Varying a nanobody against a helical site on a NifU N-terminal domain protein

The target is a NIF system FeS cluster assembly protein from Pseudomonadota containing a NifU N-terminal domain; NifU proteins act as scaffolds on which iron-sulfur clusters are built. The chosen site is mostly helical and chemically mixed. Greasy residues (L85, I90, L103, L107) and small alanines (A114, A115) lie among acids (D86, D91, E110, D111, E121) and bases (R92, R93, K94, K118). A binder must therefore cover the greasy surface while placing each charge beside an opposite one.

The binder is a nanobody. Structures and binding changes alike were computed by modelling the interfaces, and nothing here was measured. Residues are numbered sequentially along each chain as shown.

Target sequence: MDYESEVKQRFLSPNRVKSFEEGIAGVVSGESSDRTLNVWVRFQVQVINGLIRTIRFNVYGCPYTVAAVDWAAEWLEGRETGALLDLGMIDRRKELGVPVDRLGKLLLIEDAAAACQKKLERLTTQDGN

Starting nanobody: EVQLVESGGGLVQPGGSLRLSCAASGRTSGIYRMGWFRQAPGQEREFVALIGLRSGRTDYSDSAKGRFTISRDNAKNTVYLQMNSLKPEDTGVYFCAARDLDSINNFYWGQGTQVTVSS

This is the structural model for those sequences.
Amino acid sequence: MDYESEVKQRFLSPNRVKSFEEGIAGVVSGESSDRTLNVWVRFQVQVINGLIRTIRFNVYGCPYTVAAVDWAAEWLEGRETGALLDLGMIDRRKELGVPVDRLGKLLLIEDAAAACQKKLERLTTQDGN
Amino acid sequence: EVQLVESGGGLVQPGGSLRLSCAASGRTSGIYRMGWFRQAPGQEREFVALIGLRSGRTDYSDSAKGRFTISRDNAKNTVYLQMNSLKPEDTGVYFCAARDLDSINNFYWGQGTQVTVSS
């Protein structure tokens, strides 16, 4: 087994990769990718009363990137939607204890969360008419 | 589109200070982060500092922490980089960068302003 135990558990955990097929109200999806870094990240965020109630993710990348995405999802859950633009992966890497060593990968995680906020703001604009 | 215009670069002695400014214009309402990267000759562009325009959250590179301060004036769509205790290794072109909700995965970039720290 080539992976550290905690990284392996986060990488292989089926509970963090959930189907988006259920059609739950208040769910938006946002994603980002980079072919050079070989990373793809998607968040699905359920928002109720301005709070992130449930967050799910899909990720393609190395086990350390998967662990960082899993941490980001845990941090976001329960927070106000503004946190989607305030994830701050650069400073939070110390709290992770996970060696994510490229700034670009950290920014891709932030971009996927920002894409969720973009969709939430579009829904508010359409409803506010 | 978004246009970024930097100013405040120049020649300064080691230990000196400079204040860089970056004014954003055009479709600025979607901009949610702005900041600074720098590039020395023959080197890749490196991160210096970022600030969230909605939250005010700041992020610094290890080399900038304690010496540089990023700040914002949202009324002017402008961010600033106060650079203190400058060293010769801070020499380079400083580029303003912005992230925009309508163009996620991309930075908008300014033209850059030269900072030279030399005796």

In the starting model, Y32 and L101 covered L85 and A114, I104 sat against D111, A114, A115 and K118, and F47 covered I90 and L103. Salt bridges ran from R33 to E110, R54 to E121, R57 to D91 and R99 to D111. D59 lay near D91, acid beside acid.

1. The first variant, R33K/R57W/D59V, changed one CDR1 and two CDR2 residues and is predicted to bind worse, so the starting design remained the current lead. R33 had paired with the target's E110 and R57 with D91, while D59 faced D91 unfavorably. The variant's pose was too uncertain to read new contacts from. Losing the R57 charge may have outweighed any relief at D59, but the three effects cannot be separated.

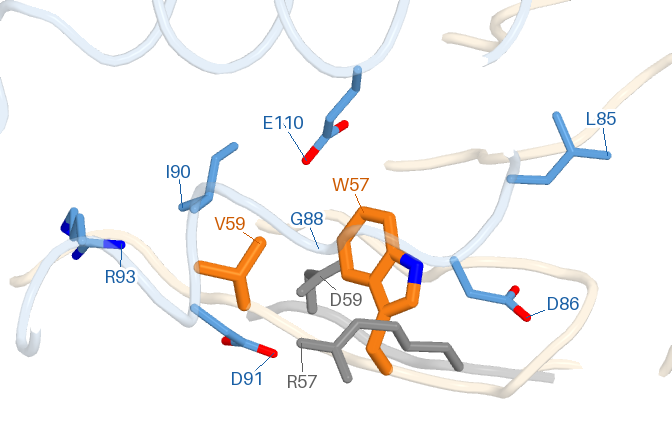
Close-up of R57W and D59V near the target's L85, D86, G88, I90, D91, R93 and E110, with the old side chains gray, the new ones orange and the target's residues blue. Throughout, dashed lines are the polar contacts of just the one model drawn; only those that persist from model to model count as bonds in the text.

2. S55N/N105K/F107V combined a CDR2 mutation with two in CDR3. The predicted effect is strongly negative, and the lead was unchanged. S55 had hydrogen-bonded to the target's D86, whereas N105 and F107 made only slight contact, F107 with the target's L107. With no reliable pose for the variant, the contacts do not show which mutation did the harm.

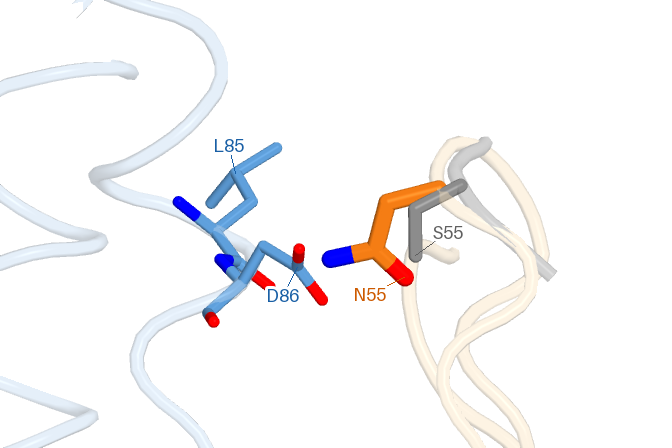
Close-up of S55N beside L85 and D86, with the variant laid onto the earlier design's pose.

3. L101F/D102G/N105A, all in CDR3, is expected to reduce affinity, and the lead stayed in place. L101 had covered L85 and A114, and its backbone had hydrogen-bonded to K118; D102 and N105 touched the target only lightly. The larger phenylalanine may have fitted less well than leucine, though the model of the variant was too unsure to confirm it.

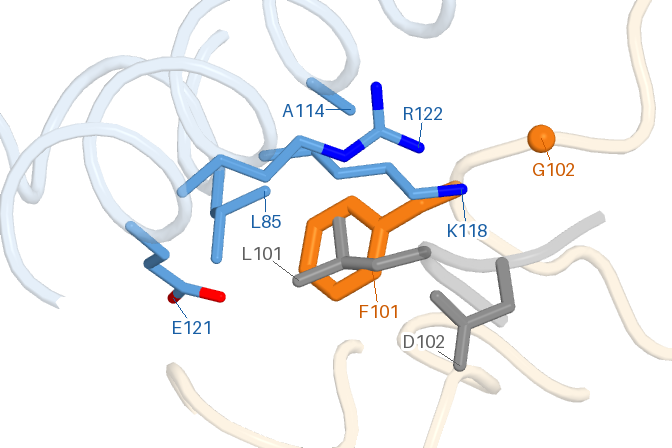
Close-up of L101F and D102G near L85, A114, K118, E121 and R122.

4. Y32->W, a single CDR1 mutation, is predicted to bind better and became the current lead. The new W32 covered the same target residues as the tyrosine, L85 and A114. Its larger aromatic surface probably suits this greasy patch. Elsewhere, S55 now also rested against D86, and D59 touched D91 and hydrogen-bonded to its backbone.

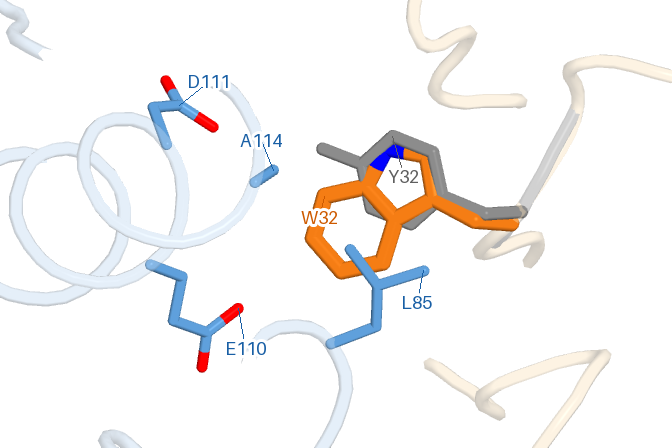
Close-up of Y32W near L85, E110, D111 and A114.

5. D59S/D100S/N105G, one mutation in CDR2 and two in CDR3, has a positive predicted effect, and all three were carried forward. D59 had touched G88, I90 and D91, yet its negative charge sat close to both D91 and E110. S59 instead hydrogen-bonded to D91. D100 had no steady contact before or after, and position 105 kept only a slight touch on D111. Removing the clash of acids at 59 is a plausible source of the gain, though the mutations were not tested apart.

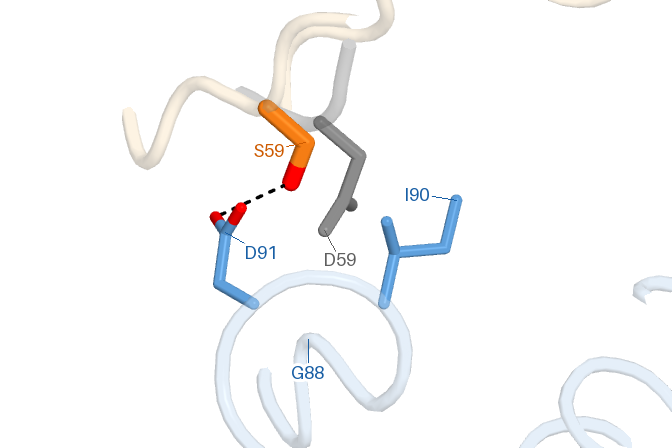
Close-up of D59S beside G88, I90 and D91.

6. S55T/T58I/I104T is predicted to bind worse than the new lead, which was kept. I104 had rested against D111, A114, A115 and K118, and T104 held no steady contact at all. T55 lost the hydrogen bond to D86, while position 58 still only brushed D91. L101 also came away from L85, although R57 gained contacts with G88 and D91. The smaller, more polar threonine at 104 probably left greasy surface uncovered, but the other changes may have contributed.

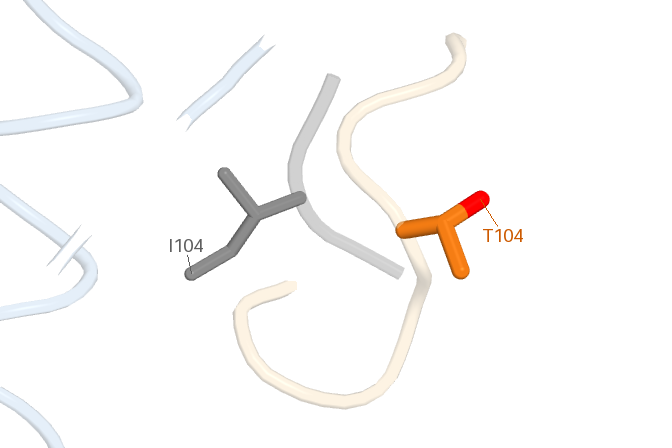
Close-up of I104T with the old binder laid onto the new pose, where no target residue is close enough to be drawn.

7. G105->Y was tried alone in CDR3, and it is expected to reduce affinity sharply; G105 was retained. The glycine had lightly touched D111. Y105 reached different target residues, resting against E31 and S32 and hydrogen-bonding to the backbone of E31. These added contacts did not translate into better predicted binding, perhaps because so large a side chain is poorly accommodated here.

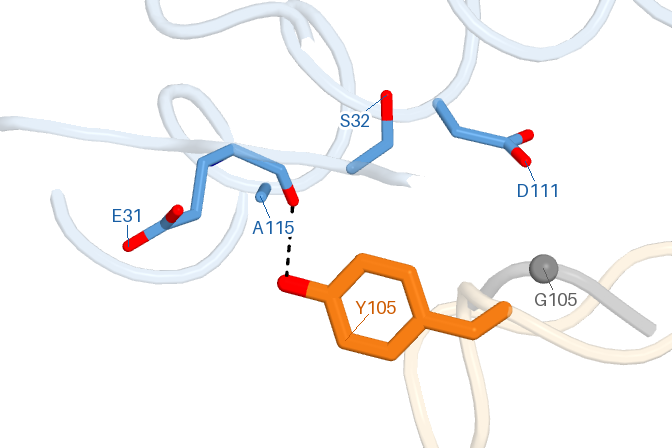
Close-up of G105Y near E31, S32, D111 and A115.

8. R57K/D102G/G105T is predicted to bind far worse, and the lead did not change. In the lead, R57 formed a salt bridge with D86 and hydrogen-bonded to that residue's backbone, despite lying near the like-charged R92. Lysine keeps the positive charge but offers fewer hydrogen-bonding groups, which may matter here. The variant's pose was unreliable, however, and D102 and G105 changed at the same time.

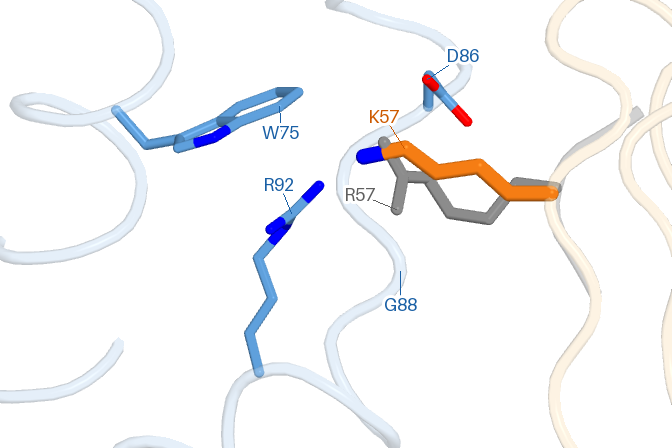
Close-up of R57K near W75, D86, G88 and R92, with the variant laid onto the earlier design's pose.

9. S55Y/R99K/D102L brought together one CDR2 and two CDR3 mutations; it is predicted to bind better and became the current lead. Y55 gave up the serine's hydrogen bond to D86 but rested against both G82 and D86. K99 preserved the salt bridge with D111, and L102, like D102, only grazed K118. L101 gained contact with K118 as I104 lost it. The broader contact of Y55 may have helped, but the gain belongs to the combination.

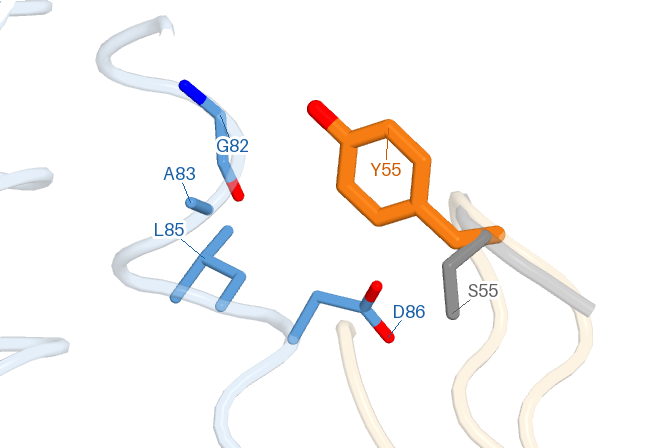
Close-up of S55Y near G82, A83, L85 and D86.

10. R57W/I104S/G105L is expected to reduce affinity by a large margin, leaving the lead as it was. R57 had bonded to D86 through both its charge and a hydrogen bond to the backbone, and I104 had covered D111, A114 and A115. Tryptophan cannot replace that charge, and serine offers little greasy surface. Either loss could contribute, but the pose was too doubtful to trace them.

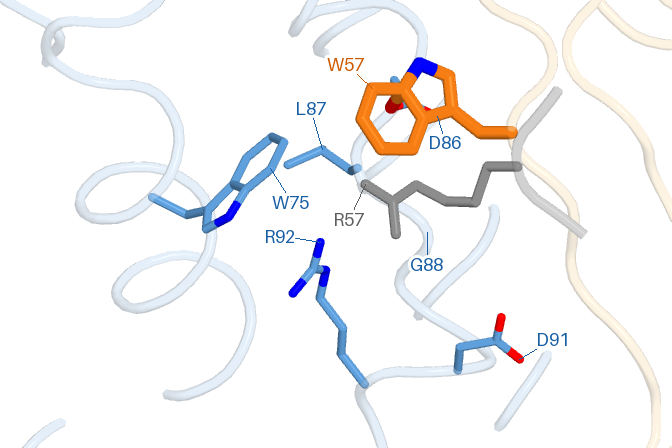
Close-up of R57W near W75, D86, L87, G88, D91 and R92.

11. T58G/K99H/L101K carries a strongly negative predicted effect, and none of its mutations was kept. T58 had made only slight contact with D91, while K99 had a salt bridge with D111. L101 had covered L85, A114 and K118. A lysine at 101 would bring a positive charge to a greasy contact and towards the target's own K118, a likely handicap, although no dependable pose was available to test this.

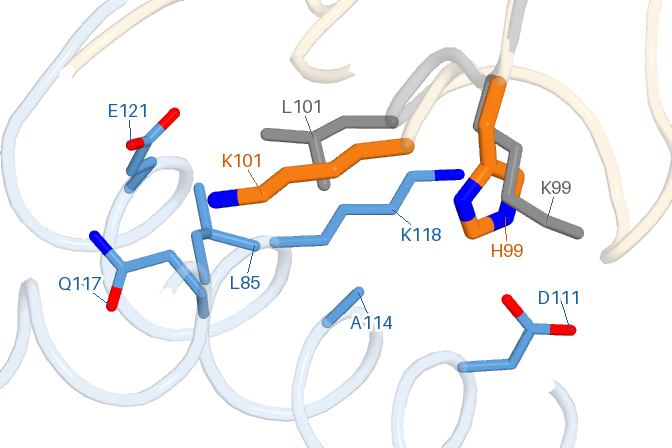
Close-up of L101K and K99H near L85, D111, A114, Q117, K118 and E121, with the variant laid onto the earlier design's pose.

12. L50->D, a lone CDR2 mutation, is predicted to bind far worse, so L50 stayed. The leucine had only lightly touched I90 and L107, and D50 held no steady contact. F47 also lost L103, and S59 lost its hydrogen bond to D91, while I104 regained K118. A negative charge facing greasy residues is the likely problem, even where the original contact was slight.

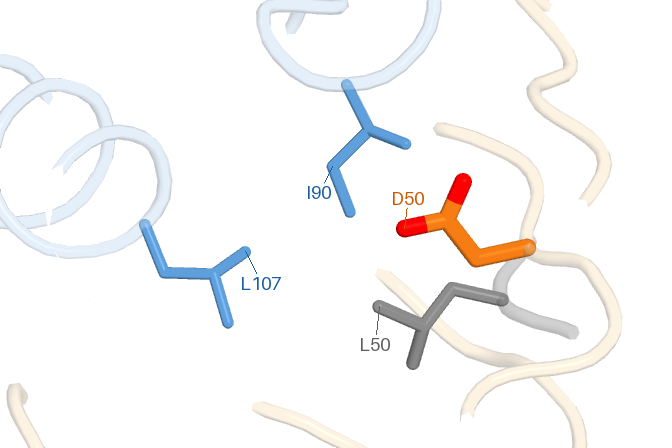
Close-up of L50D near I90 and L107.

13. W32H/L101A/I104Q altered three residues that cover the greasy surface, and the predicted effect is strongly negative; the lead held. W32 had met L85 and A114, L101 those two plus K118, and I104 D111, A114 and A115. The replacements are smaller or more polar, so a loss of greasy cover is a reasonable inference. The pose was not clear enough to divide the blame.

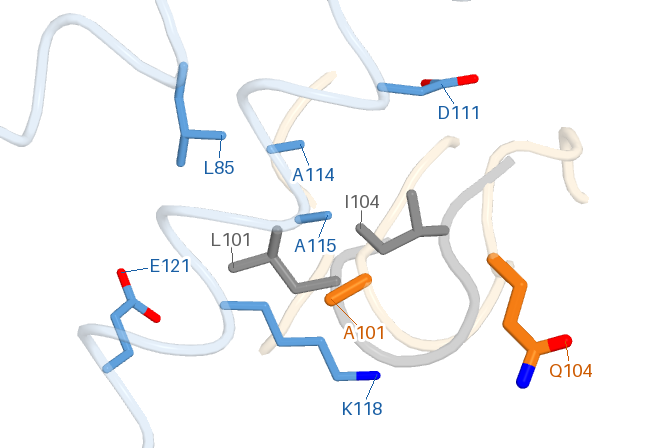
Close-up of I104Q and L101A near L85, D111, A114, A115, K118 and E121, with the variant laid onto the earlier design's pose.

14. W32R/R57N/F107L is expected to reduce affinity greatly, and the lead was again retained. It exchanged the aromatic W32 against L85 and A114 for a charged arginine, and the charged R57 beside D86 for a neutral asparagine. F107, which now rested against the target's L107, became leucine. Mismatched polarity at 32 and lost charge at 57 may both have counted, but the uncertain pose leaves this open.

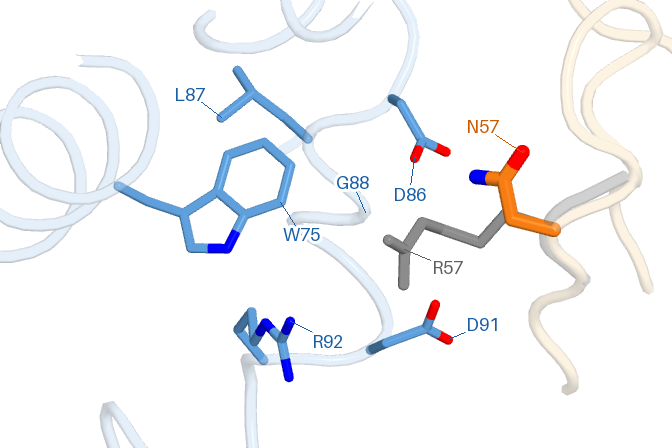
Close-up of R57N near W75, D86, L87, G88, D91 and R92, with the variant laid onto the earlier design's pose.

15. R57Y/L102W/G105R is predicted to bind far worse, and the lead was not replaced. Y57 did find partners, hydrogen-bonding to the backbone of G88 and touching G88, D91 and R92, but the salt bridge with D86 was gone. W102 still only skimmed K118, and R105 lightly met S32, S33 and D111. F107 also lost L107. The missing charge pair at 57 may explain part of the drop.

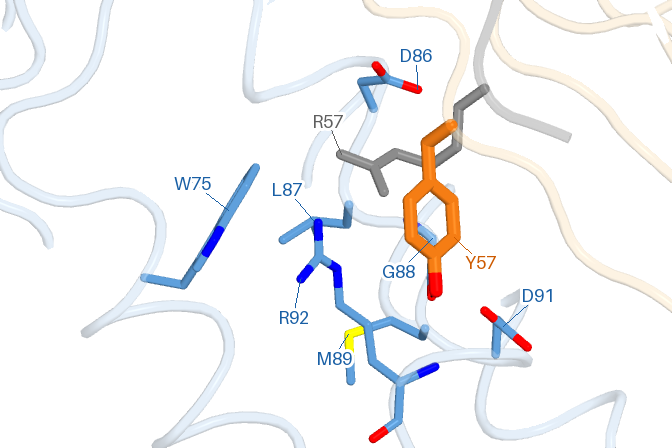
Close-up of R57Y near W75, D86, L87, G88, M89, D91 and R92.

16. L101->Y, made alone in CDR3, has a strongly negative predicted effect, so L101 remained. Y101 kept every listed partner of the leucine: L85, A114 and K118, including the backbone hydrogen bond to K118. W32 gained contact with E110 and K99 with D111, while I104 lost A114. That small loss hardly accounts for so large a drop, and the contacts leave it unexplained.

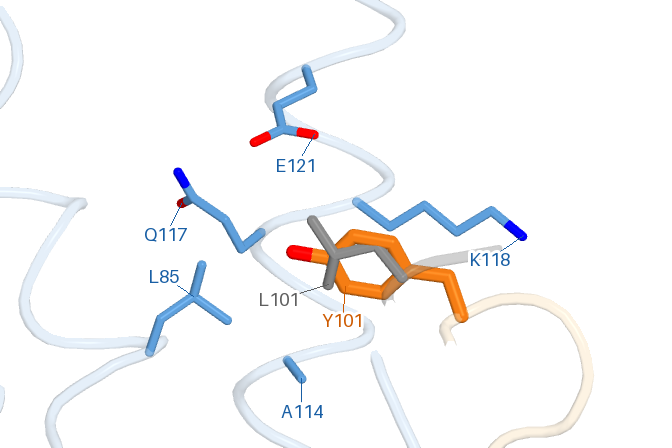
Close-up of L101Y near L85, A114, Q117, K118 and E121.

The best design overall was the lead from variant 9, which joins Y32W, D59S, D100S, N105G, S55Y, R99K and D102L. It is predicted to bind far better than the starting nanobody, with a confidently modelled interface.

Final nanobody: EVQLVESGGGLVQPGGSLRLSCAASGRTSGIWRMGWFRQAPGQEREFVALIGLRYGRTSYSDSAKGRFTISRDNAKNTVYLQMNSLKPEDTGVYFCAAKSLLSIGNFYWGQGTQVTVSS

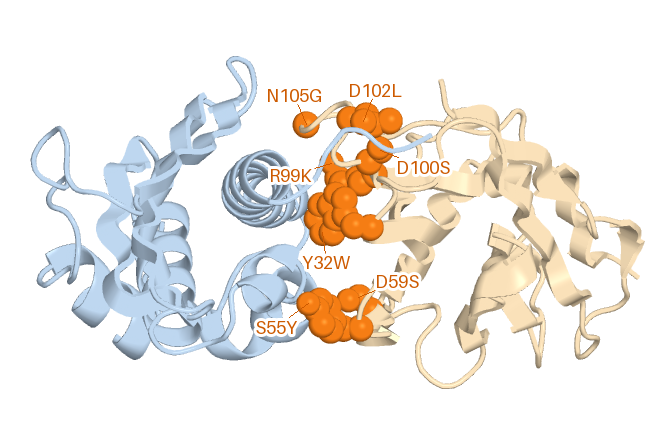
The whole final complex, with the target pale blue, the binder pale orange and the side chains that differ from the start shown as orange spheres.

For this target, the predictions favor a greasy center ringed by matched charges. Position 32 favors a large aromatic: tryptophan improved on tyrosine by itself, and variants with histidine or arginine there fared badly, though in combinations. Position 101 favors leucine; tyrosine alone was much worse, and phenylalanine, alanine and lysine all appeared in losing sets. Isoleucine at 104 looks worth keeping, since every variant that made it polar lost, always alongside other changes. L50 should stay greasy, as aspartate alone was strongly unfavorable.

Around that center, R57 beside D86 looks valuable: no variant replacing it succeeded, though none tested it alone. A basic residue at 99 can pair with D111, and both arginine and lysine did so. Near D91, serine at 59 appears preferable to another acid, and tyrosine at 55 appears to suit G82 and D86, both with the doubt that comes from grouped mutations. Position 105 is best left as glycine, since tyrosine alone was strongly unfavorable there. Above all, the predictions advise against putting acids beside D91 or a charge against the greasy surface, and against judging a mutation by its number of contacts alone.